# Side-chain choices for a nanobody against a RelE/ParE family toxin

The starting design is a nanobody modelled against a largely helical surface of a bacterial type II toxin-antitoxin system RelE/ParE family toxin.

Target sequence: MMRVLWSRRAQRDVRRILEFLRDRNPLAAVAVAESLVAAGNALARMPMRYPERGDGYREMVVSRYHYIVRYELLADPDDKKRLAVGILSVWHPAQDRL

Starting design: EVQLVESGGGLVQAGGSLRLFCAASGFTFSNYLMAWLRQAPGKRREWVALILPPGVTIYADSVKDRFTISRDNAKNTVSLQMNSLKPEDTAIYFCARYYNREIDLWGQGTQVTVSS

Backbone model:
């Protein structure tokens, strides 16, 4: 399994999503948090499942909640002979329009 | 054996600070969402803070900017730094593990009492 690294931006994105949900339904916030972590773990197993979107980036759709996980493959900082998954951002298409 | 053990509770004056600790054993701690919850006398149990495996944290509005949750995956611990304590923070504080959208493991709790 490939190592998964969450960028500082991706961590901030997740925090904003969970803070928004927390105010409305704390149990829903936990469910979404678990789904996003599970998405990262799925990328550790199958990092090339989603096609490149130019410039080497890839996007995974988290189907139950429709979040988009944007990621890349990069050299593992602790072992430059191996690849790692770098999660760059997390966003929601409906929330980012208008 | 799988368990969570809280410590660090006690009596403190309003405006003071306490640090709570939760030791996890018997499972791969680094894979789980962990939380602190609390229950005041006669009230429902409420969540206080949540921390995700990658380190993302989220807080209830009532403790935001006063409490800090952290985790140490190498030591299998979760901690809660509580600053600027108020009498309404008086409660039994519980460490919890989430699994499959539910809390499936609780500690026994540690009492925090804030006097005015």

Numbering runs sequentially along each chain, without an antibody scheme. All structures and binding outcomes here come from computer prediction, not from measurement.

The binder's CDR2 lies across target W6, Q11, V14, R15, L18, R22, A33 and V37. Its CDR1 residue L33 rests on target A33 and E34, while CDR3 reaches V30, A31 and E34. In the binder's framework, W47 touches target R22 and P26, and D61 forms a salt bridge with R22.

Each mutant is made from, and compared with, the working design: the best so far, initially the starting design.

## 1. Positions 33 and 100

What happens when the binder takes L33→K in CDR1 and N100→R in CDR3?

Predicted affinity is lower, and the mutant has no reliable placement. Binder L33 packs against target A33 and E34, and N100 hydrogen-bonds to E34 through backbone. Positive charges might seem suited to that glutamate, but lysine may be poorly accommodated beside the nonpolar A33. Neither substitution is kept.

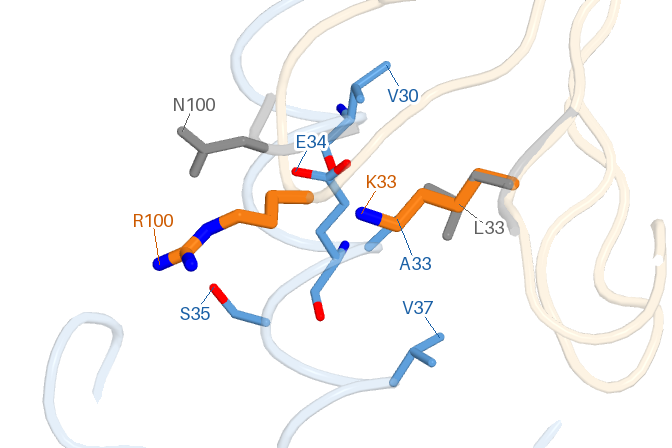
L33→K and N100→R laid onto the earlier pose near target A33, E34 and V37, with old side chains gray, new ones orange and target residues blue. The close-ups each come from a single predicted structure, whose polar contacts are dashed; the discussion ignores those that don't recur across predictions.

## 2. Positions 33 and 100

How does N100→R fare alongside L33→V?

Predicted affinity is about the same. Binder V33 touches target V37 in place of A33 and E34, R100 retains the backbone bond to E34, and binder N31 gains one to target N41. Since arginine is tolerated here, lysine is the likelier problem in the previous mutant. The working design stays.

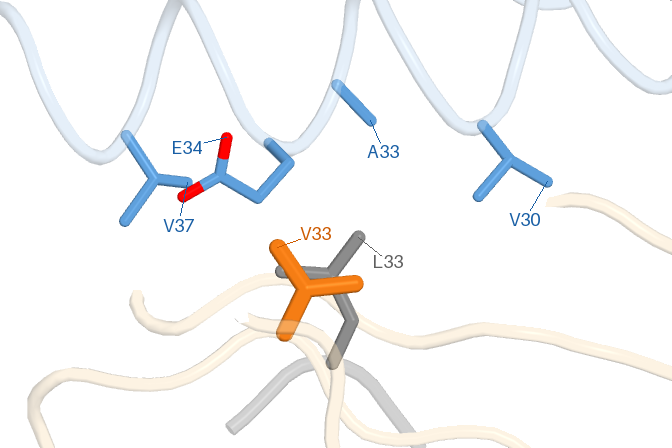
L33→V near target A33, E34 and V37.

## 3. Positions 98 and 101

What do Y98→S and R101→L do in CDR3?

They leave predicted affinity essentially level. Binder S98 trades packing on target V30 for a hydrogen bond to E34. L101 still touches E34, but loses arginine's A31 contact, backbone bond and proximity to the like-charged target R64. Binder N31 gains bonds to target M2 and V4, while W47 leaves R22 and N100 loses its E34 bond. Gains and losses may cancel, and the mutant is set aside.

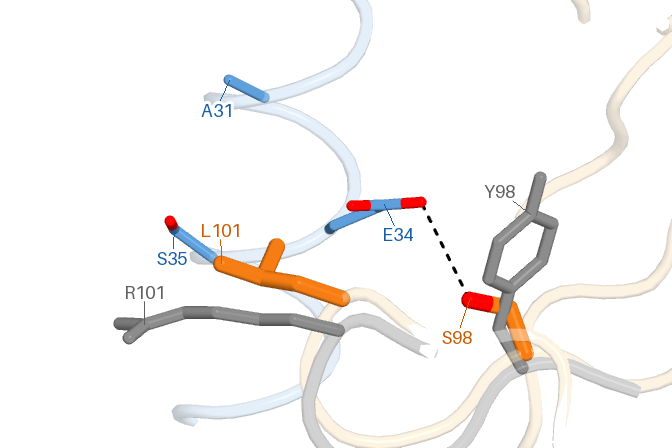
R101→L and Y98→S near target A31, E34 and S35, with the old binder laid onto the new pose.

## 4. Positions 33 and 52

What follows from L33→W together with L52→A in CDR2?

Predicted affinity falls, and the binder's position becomes uncertain. Both leucines touch target A33, and binder L52 also covers L18 and V37. Tryptophan may crowd this patch, or alanine may leave it underfilled; the pair cannot tell us which. Both leucines stay.

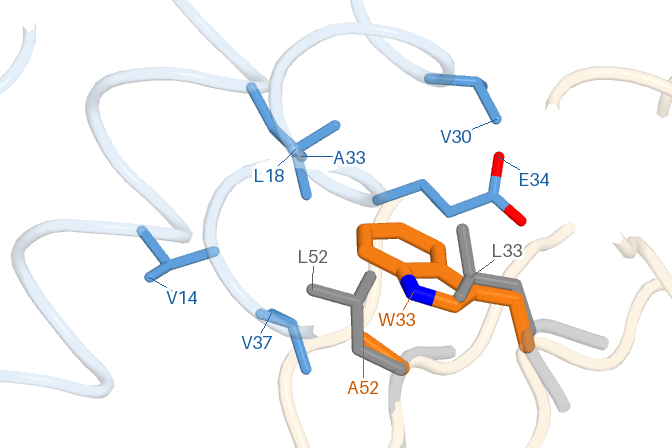
L33→W and L52→A near target L18, A33, E34 and V37.

## 5. Positions 54 and 101

How does the binder respond to P54→R in CDR2 with R101→K?

The mutant has lower predicted affinity and no dependable pose. Binder P54 rests on target W6, and R101 on A31 and E34. Lysine preserves the charge at 101, so replacing a compact proline with a long, charged arginine is the more drastic change, though neither is isolated. Both are dropped.

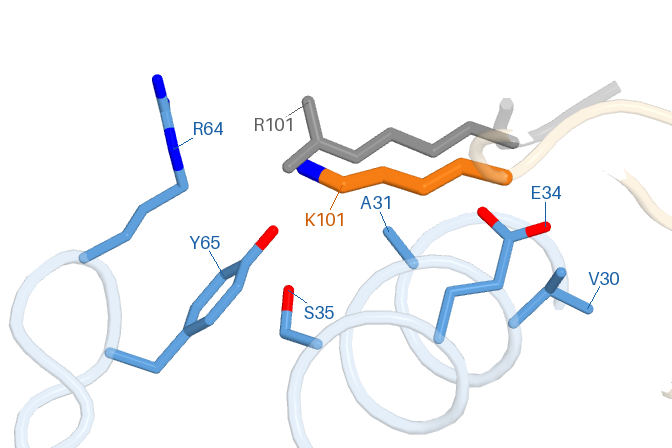
R101→K laid onto the earlier pose near target A31, E34 and R64.

## 6. Positions 56 and 101

What is the effect of V56→F in CDR2 and R101→W?

Predicted affinity is lower, with no well-defined complex. Binder V56 sits against target Q11, V14 and R15, where a ring may not fit. Tryptophan could also disturb the contacts of binder R101 with target A31 and E34. The working design is unchanged.

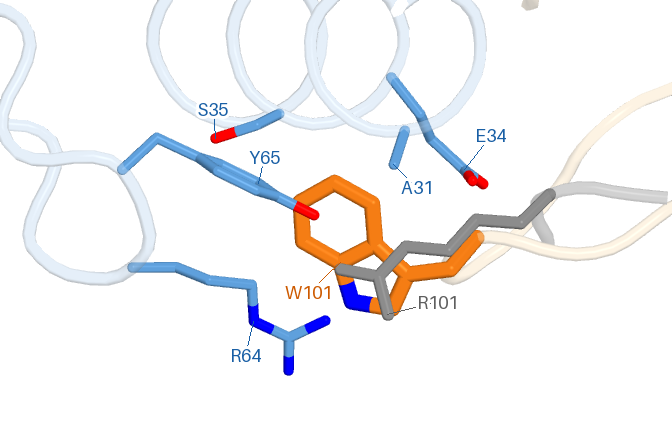
R101→W near target A31, E34 and R64.

## 7. Position 56

What does V56→E do alone?

It lowers predicted affinity and leaves the binding mode unresolved. Glutamate could in principle pair with target R15, but the valine it replaces also covers target V14. Burying a charge against that nonpolar side chain is plausibly costly. Valine stays.

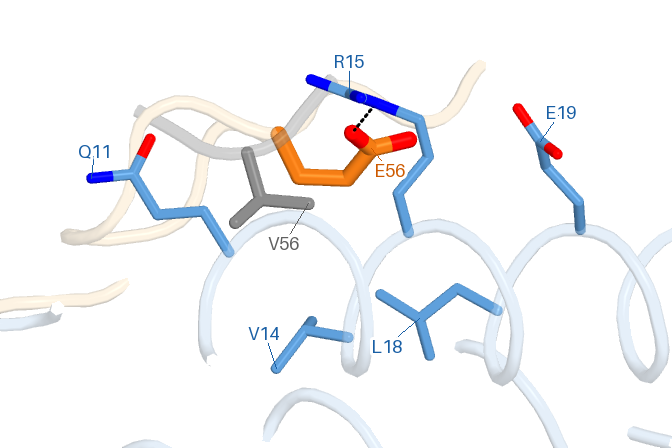
V56→E near target Q11, V14 and R15.

## 8. Position 56

And what about V56→Y?

Predicted affinity goes down, again without a trustworthy pose. Tyrosine is uncharged but much larger than valine, suggesting that room beside target Q11, V14 and R15 is limited. That would also fit the earlier phenylalanine mutant. The substitution is discarded.

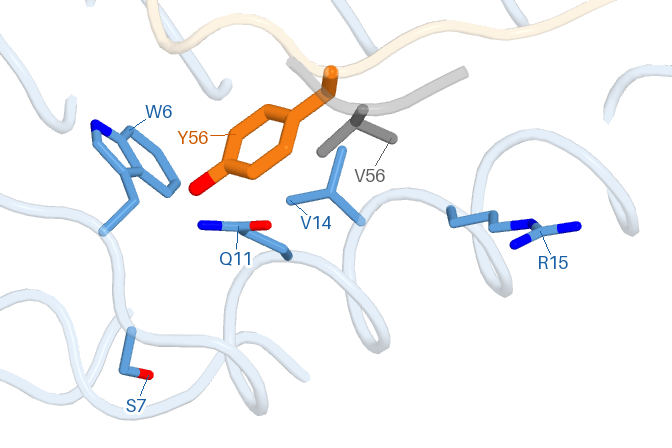
V56→Y near target Q11, V14 and R15.

## 9. Positions 33 and 57

What comes of L33→S with T57→S in CDR2?

Predicted affinity is much higher. The binder shifts, and its S33 hydrogen-bonds to target E34 in place of leucine's packing. Binder T57 only grazes target R15, whereas S57 makes a backbone bond to R22. Binder N31 now touches target R3 and bonds to the backbone of M2 and V4, while W47, L52 and V56 lose target R22, L18 and Q11 respectively.

With so much rearranged, neither serine can take sole credit. Both enter the working design.

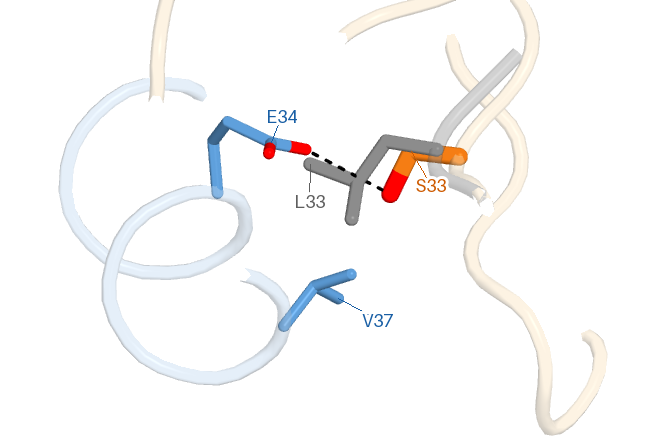
L33→S near target E34 and V37, with the old binder laid onto the new pose.

## 10. Position 31

How does N31→G in CDR1 affect this new working design?

Predicted affinity is far lower, and the pose is no longer secure. Binder N31 bonds to target M2, V4 and N41 and packs on R3 and V4. Glycine has no side chain to offer and makes the loop more flexible, so the shifted pose probably relies on this asparagine. It stays.

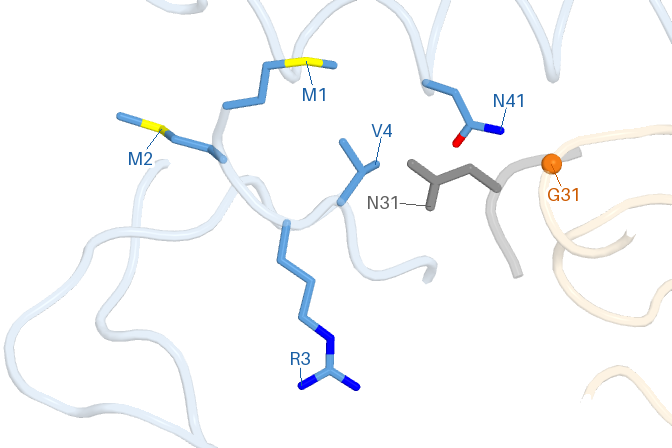
N31→G near target M2, R3, V4 and N41.

## 11. Positions 33 and 99

What happens with S33→L and, in CDR3, Y99→K?

Predicted affinity rises. The binder shifts again, with L33 packing on target A33 and E34 in place of serine's hydrogen bond. Binder W47, L52 and V56 regain target R22, L18 and Q11, while N31 leaves the target's N-terminus.

Binder Y99 skims target R45, and K99 just reaches E34, where its charge may help. The substitutions are not separated, but S33 is evidently unnecessary for the predicted advantage over the start. The working design now carries S57 and K99, with L33 restored.

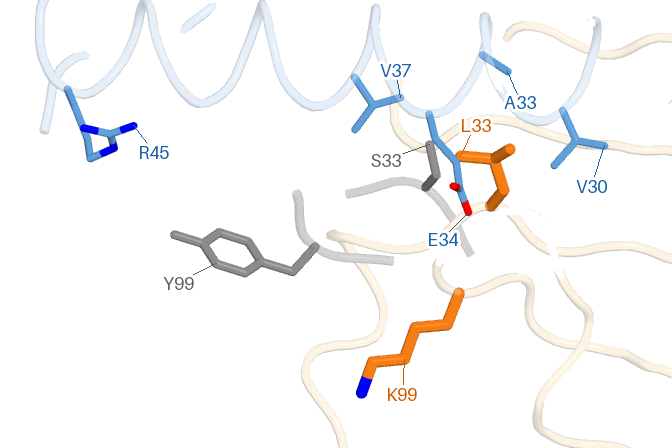
S33→L and Y99→K near target A33, E34 and R45.

## 12. Positions 58 and 98

How do I58→W in CDR2 and Y98→K fare?

The mutant's predicted affinity is much lower, and it cannot be placed with confidence. Binder I58 lies on target L18 and E19, and Y98 on V30. Tryptophan may be too bulky for the first site, and lysine may suit the second poorly. Neither is carried forward.

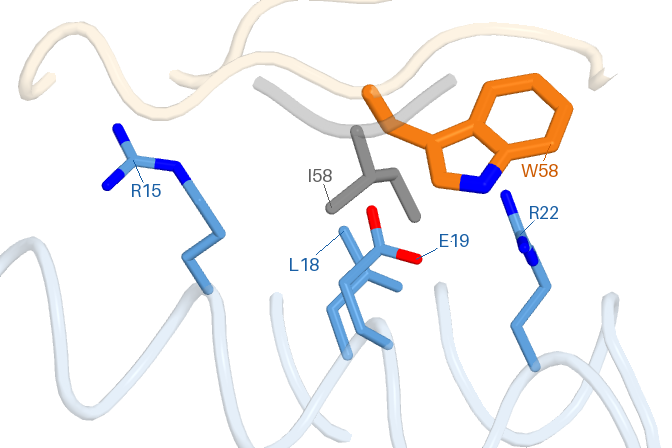
I58→W near target L18, E19 and R22.

## 13. Position 56

What does V56→A change?

Predicted affinity drops sharply. Binder A56 still touches target Q11 and V14 but no longer reaches R15. Alanine seems to underfill a site where larger side chains also fare poorly, pointing to a close match in size for valine, which remains.

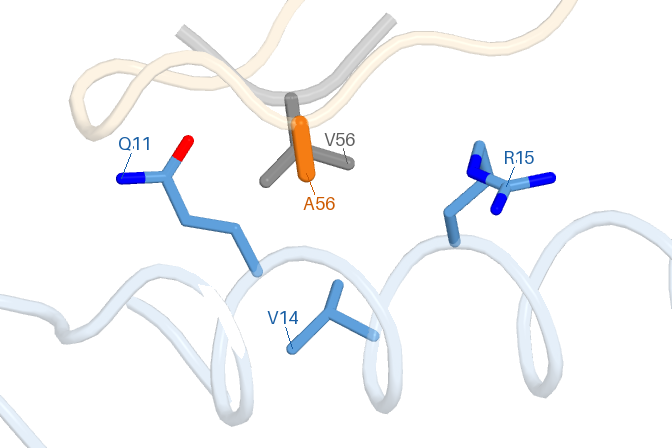
V56→A near target Q11, V14 and R15.

## 14. Position 54

What is the result of P54→F?

Predicted affinity is higher. Binder P54 touches target W6, and phenylalanine keeps that contact while extending to V14. Its ring plausibly covers more of this hydrophobic patch without burying a polar group. F54 joins the working design.

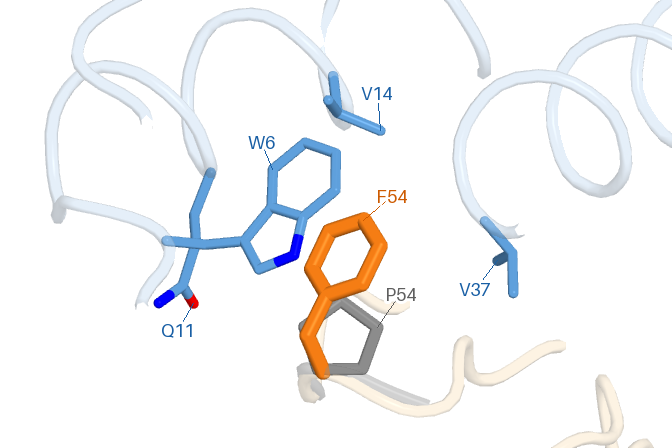
P54→F near target W6 and V14.

## 15. Positions 57 and 99

What do S57→F and K99→R do together?

They make predicted affinity far lower. Binder F57 packs on target R15, which serine only brushes, and R99 is as marginal to target E34 as lysine. The contacts do not explain the loss. S57 and K99 are retained.

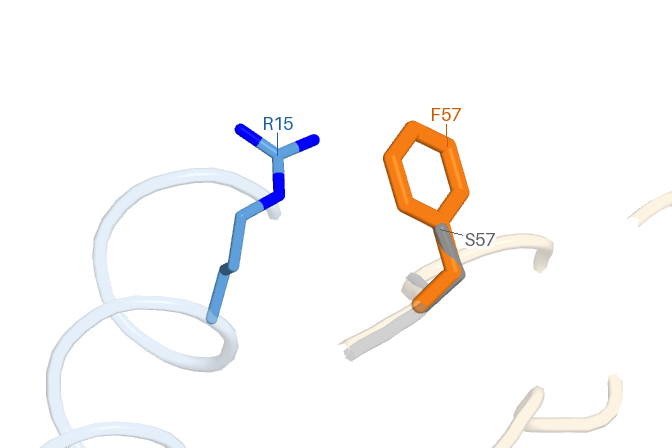
S57→F near target R15.

## 16. Position 52

How does L52→W perform?

Predicted affinity is much lower. Binder W52 keeps target V37, reaches W6, V14 and L36, and hydrogen-bonds to the backbone of A33. However, it gives up target L18, and binder F54 loses V14. The large ring probably competes with its neighbour for space, so added contacts need not mean a better fit. Leucine stays.

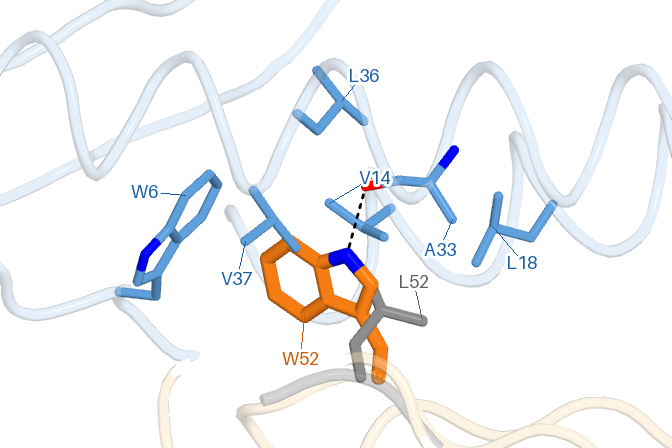
L52→W near target W6, V14, L18, A33 and V37.

## 17. Position 54

What follows from F54→Y?

Predicted affinity falls steeply. Binder Y54 touches target W6 but loses V14. The added hydroxyl may be hard to accommodate in nonpolar surroundings, displacing the ring. The working design keeps phenylalanine.

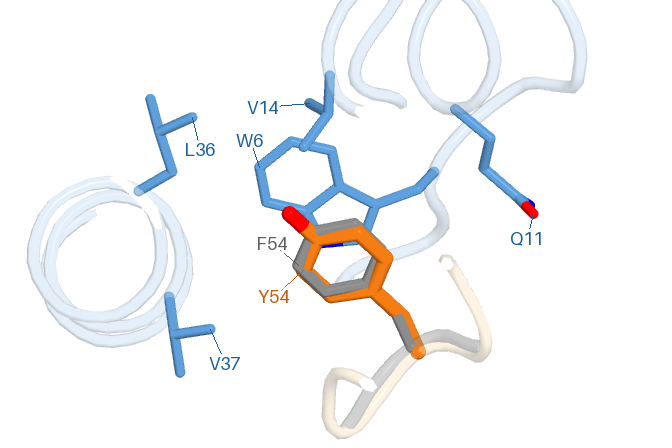
F54→Y near target W6 and V14.

## 18. Positions 54 and 101

What happens when F54→Y is paired with R101→Y?

Predicted affinity is far lower than the working design's. Binder Y54 again misses target V14. Y101 loses arginine's contact with target A31, but keeps the backbone bond to E34, packs on E34 and R64, and hydrogen-bonds to S35. Y54 alone causes a large predicted loss, so Y101 need not be harmful, but it offers no rescue. Neither is kept.

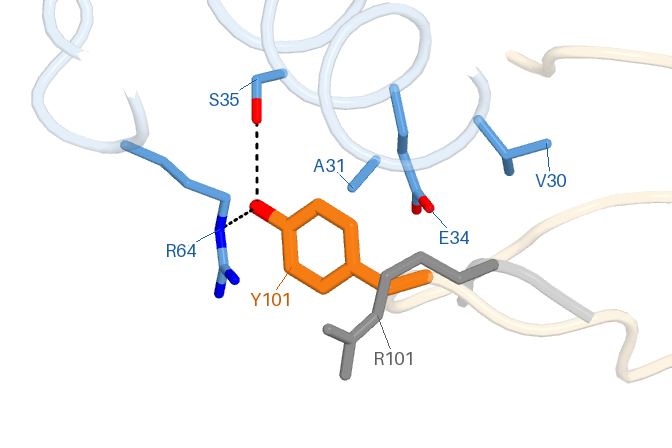
R101→Y near target E34, S35 and R64.

## 19. Positions 33 and 54

How does the binder fare with L33→N and F54→P?

Predicted affinity is much lower, and no convincing pose emerges. Restoring proline removes the ring that spans target W6 and V14. Yet mutant 11 holds a pose with P54 and otherwise differs only at 33, which implicates asparagine. Its amide may fit poorly against target A33 and E34, although polarity alone cannot be the reason, since serine is tolerated. Both substitutions are rejected.

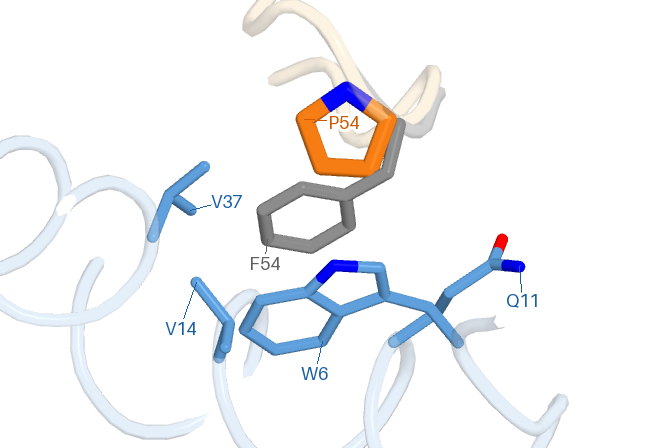
F54→P near target W6 and V14.

## The resulting design

The best design overall is mutant 14, carrying P54→F, T57→S and Y99→K. Its predicted affinity is far higher than the starting design's, and its interface is modelled with confidence.

Final design: EVQLVESGGGLVQAGGSLRLFCAASGFTFSNYLMAWLRQAPGKRREWVALILPFGVSIYADSVKDRFTISRDNAKNTVSLQMNSLKPEDTAIYFCARYKNREIDLWGQGTQVTVSS

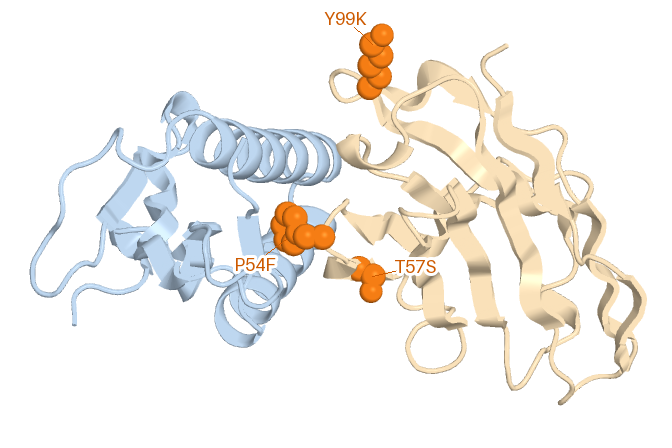
The whole final complex, with the target pale blue, the binder pale orange and side chains that differ from the start as orange spheres.

## What this target wants from a binder

The predictions favor closely fitted nonpolar side chains in the binder's CDR2: phenylalanine at 54 across target W6 and V14, valine at 56 against Q11, V14 and R15, and leucine at 52 over L18, A33 and V37. Binder P53 and I58 extend this surface, and L33 covers target A33 and E34, although valine and serine can be accommodated at 33.

Polar contacts flank this core. Target R22 forms a salt bridge with binder D61 and a backbone bond with Y59, and lies against W47. Target E34 makes backbone bonds with binder positions 100 and 101, where some side-chain variation is tolerated, while binder Y98 covers target V30. Binder S57 and K99 accompany predicted gains, but neither is tested alone.

The predictions argue against tryptophan at 52, tyrosine at 54, and alanine, glutamate or tyrosine at 56. Lysine and asparagine at 33 look unfavorable on less direct evidence, and N31 should be preserved if the binder leans on the target's N-terminus. Extra bulk is favored where it reaches uncovered hydrophobic surface without displacing a neighbour.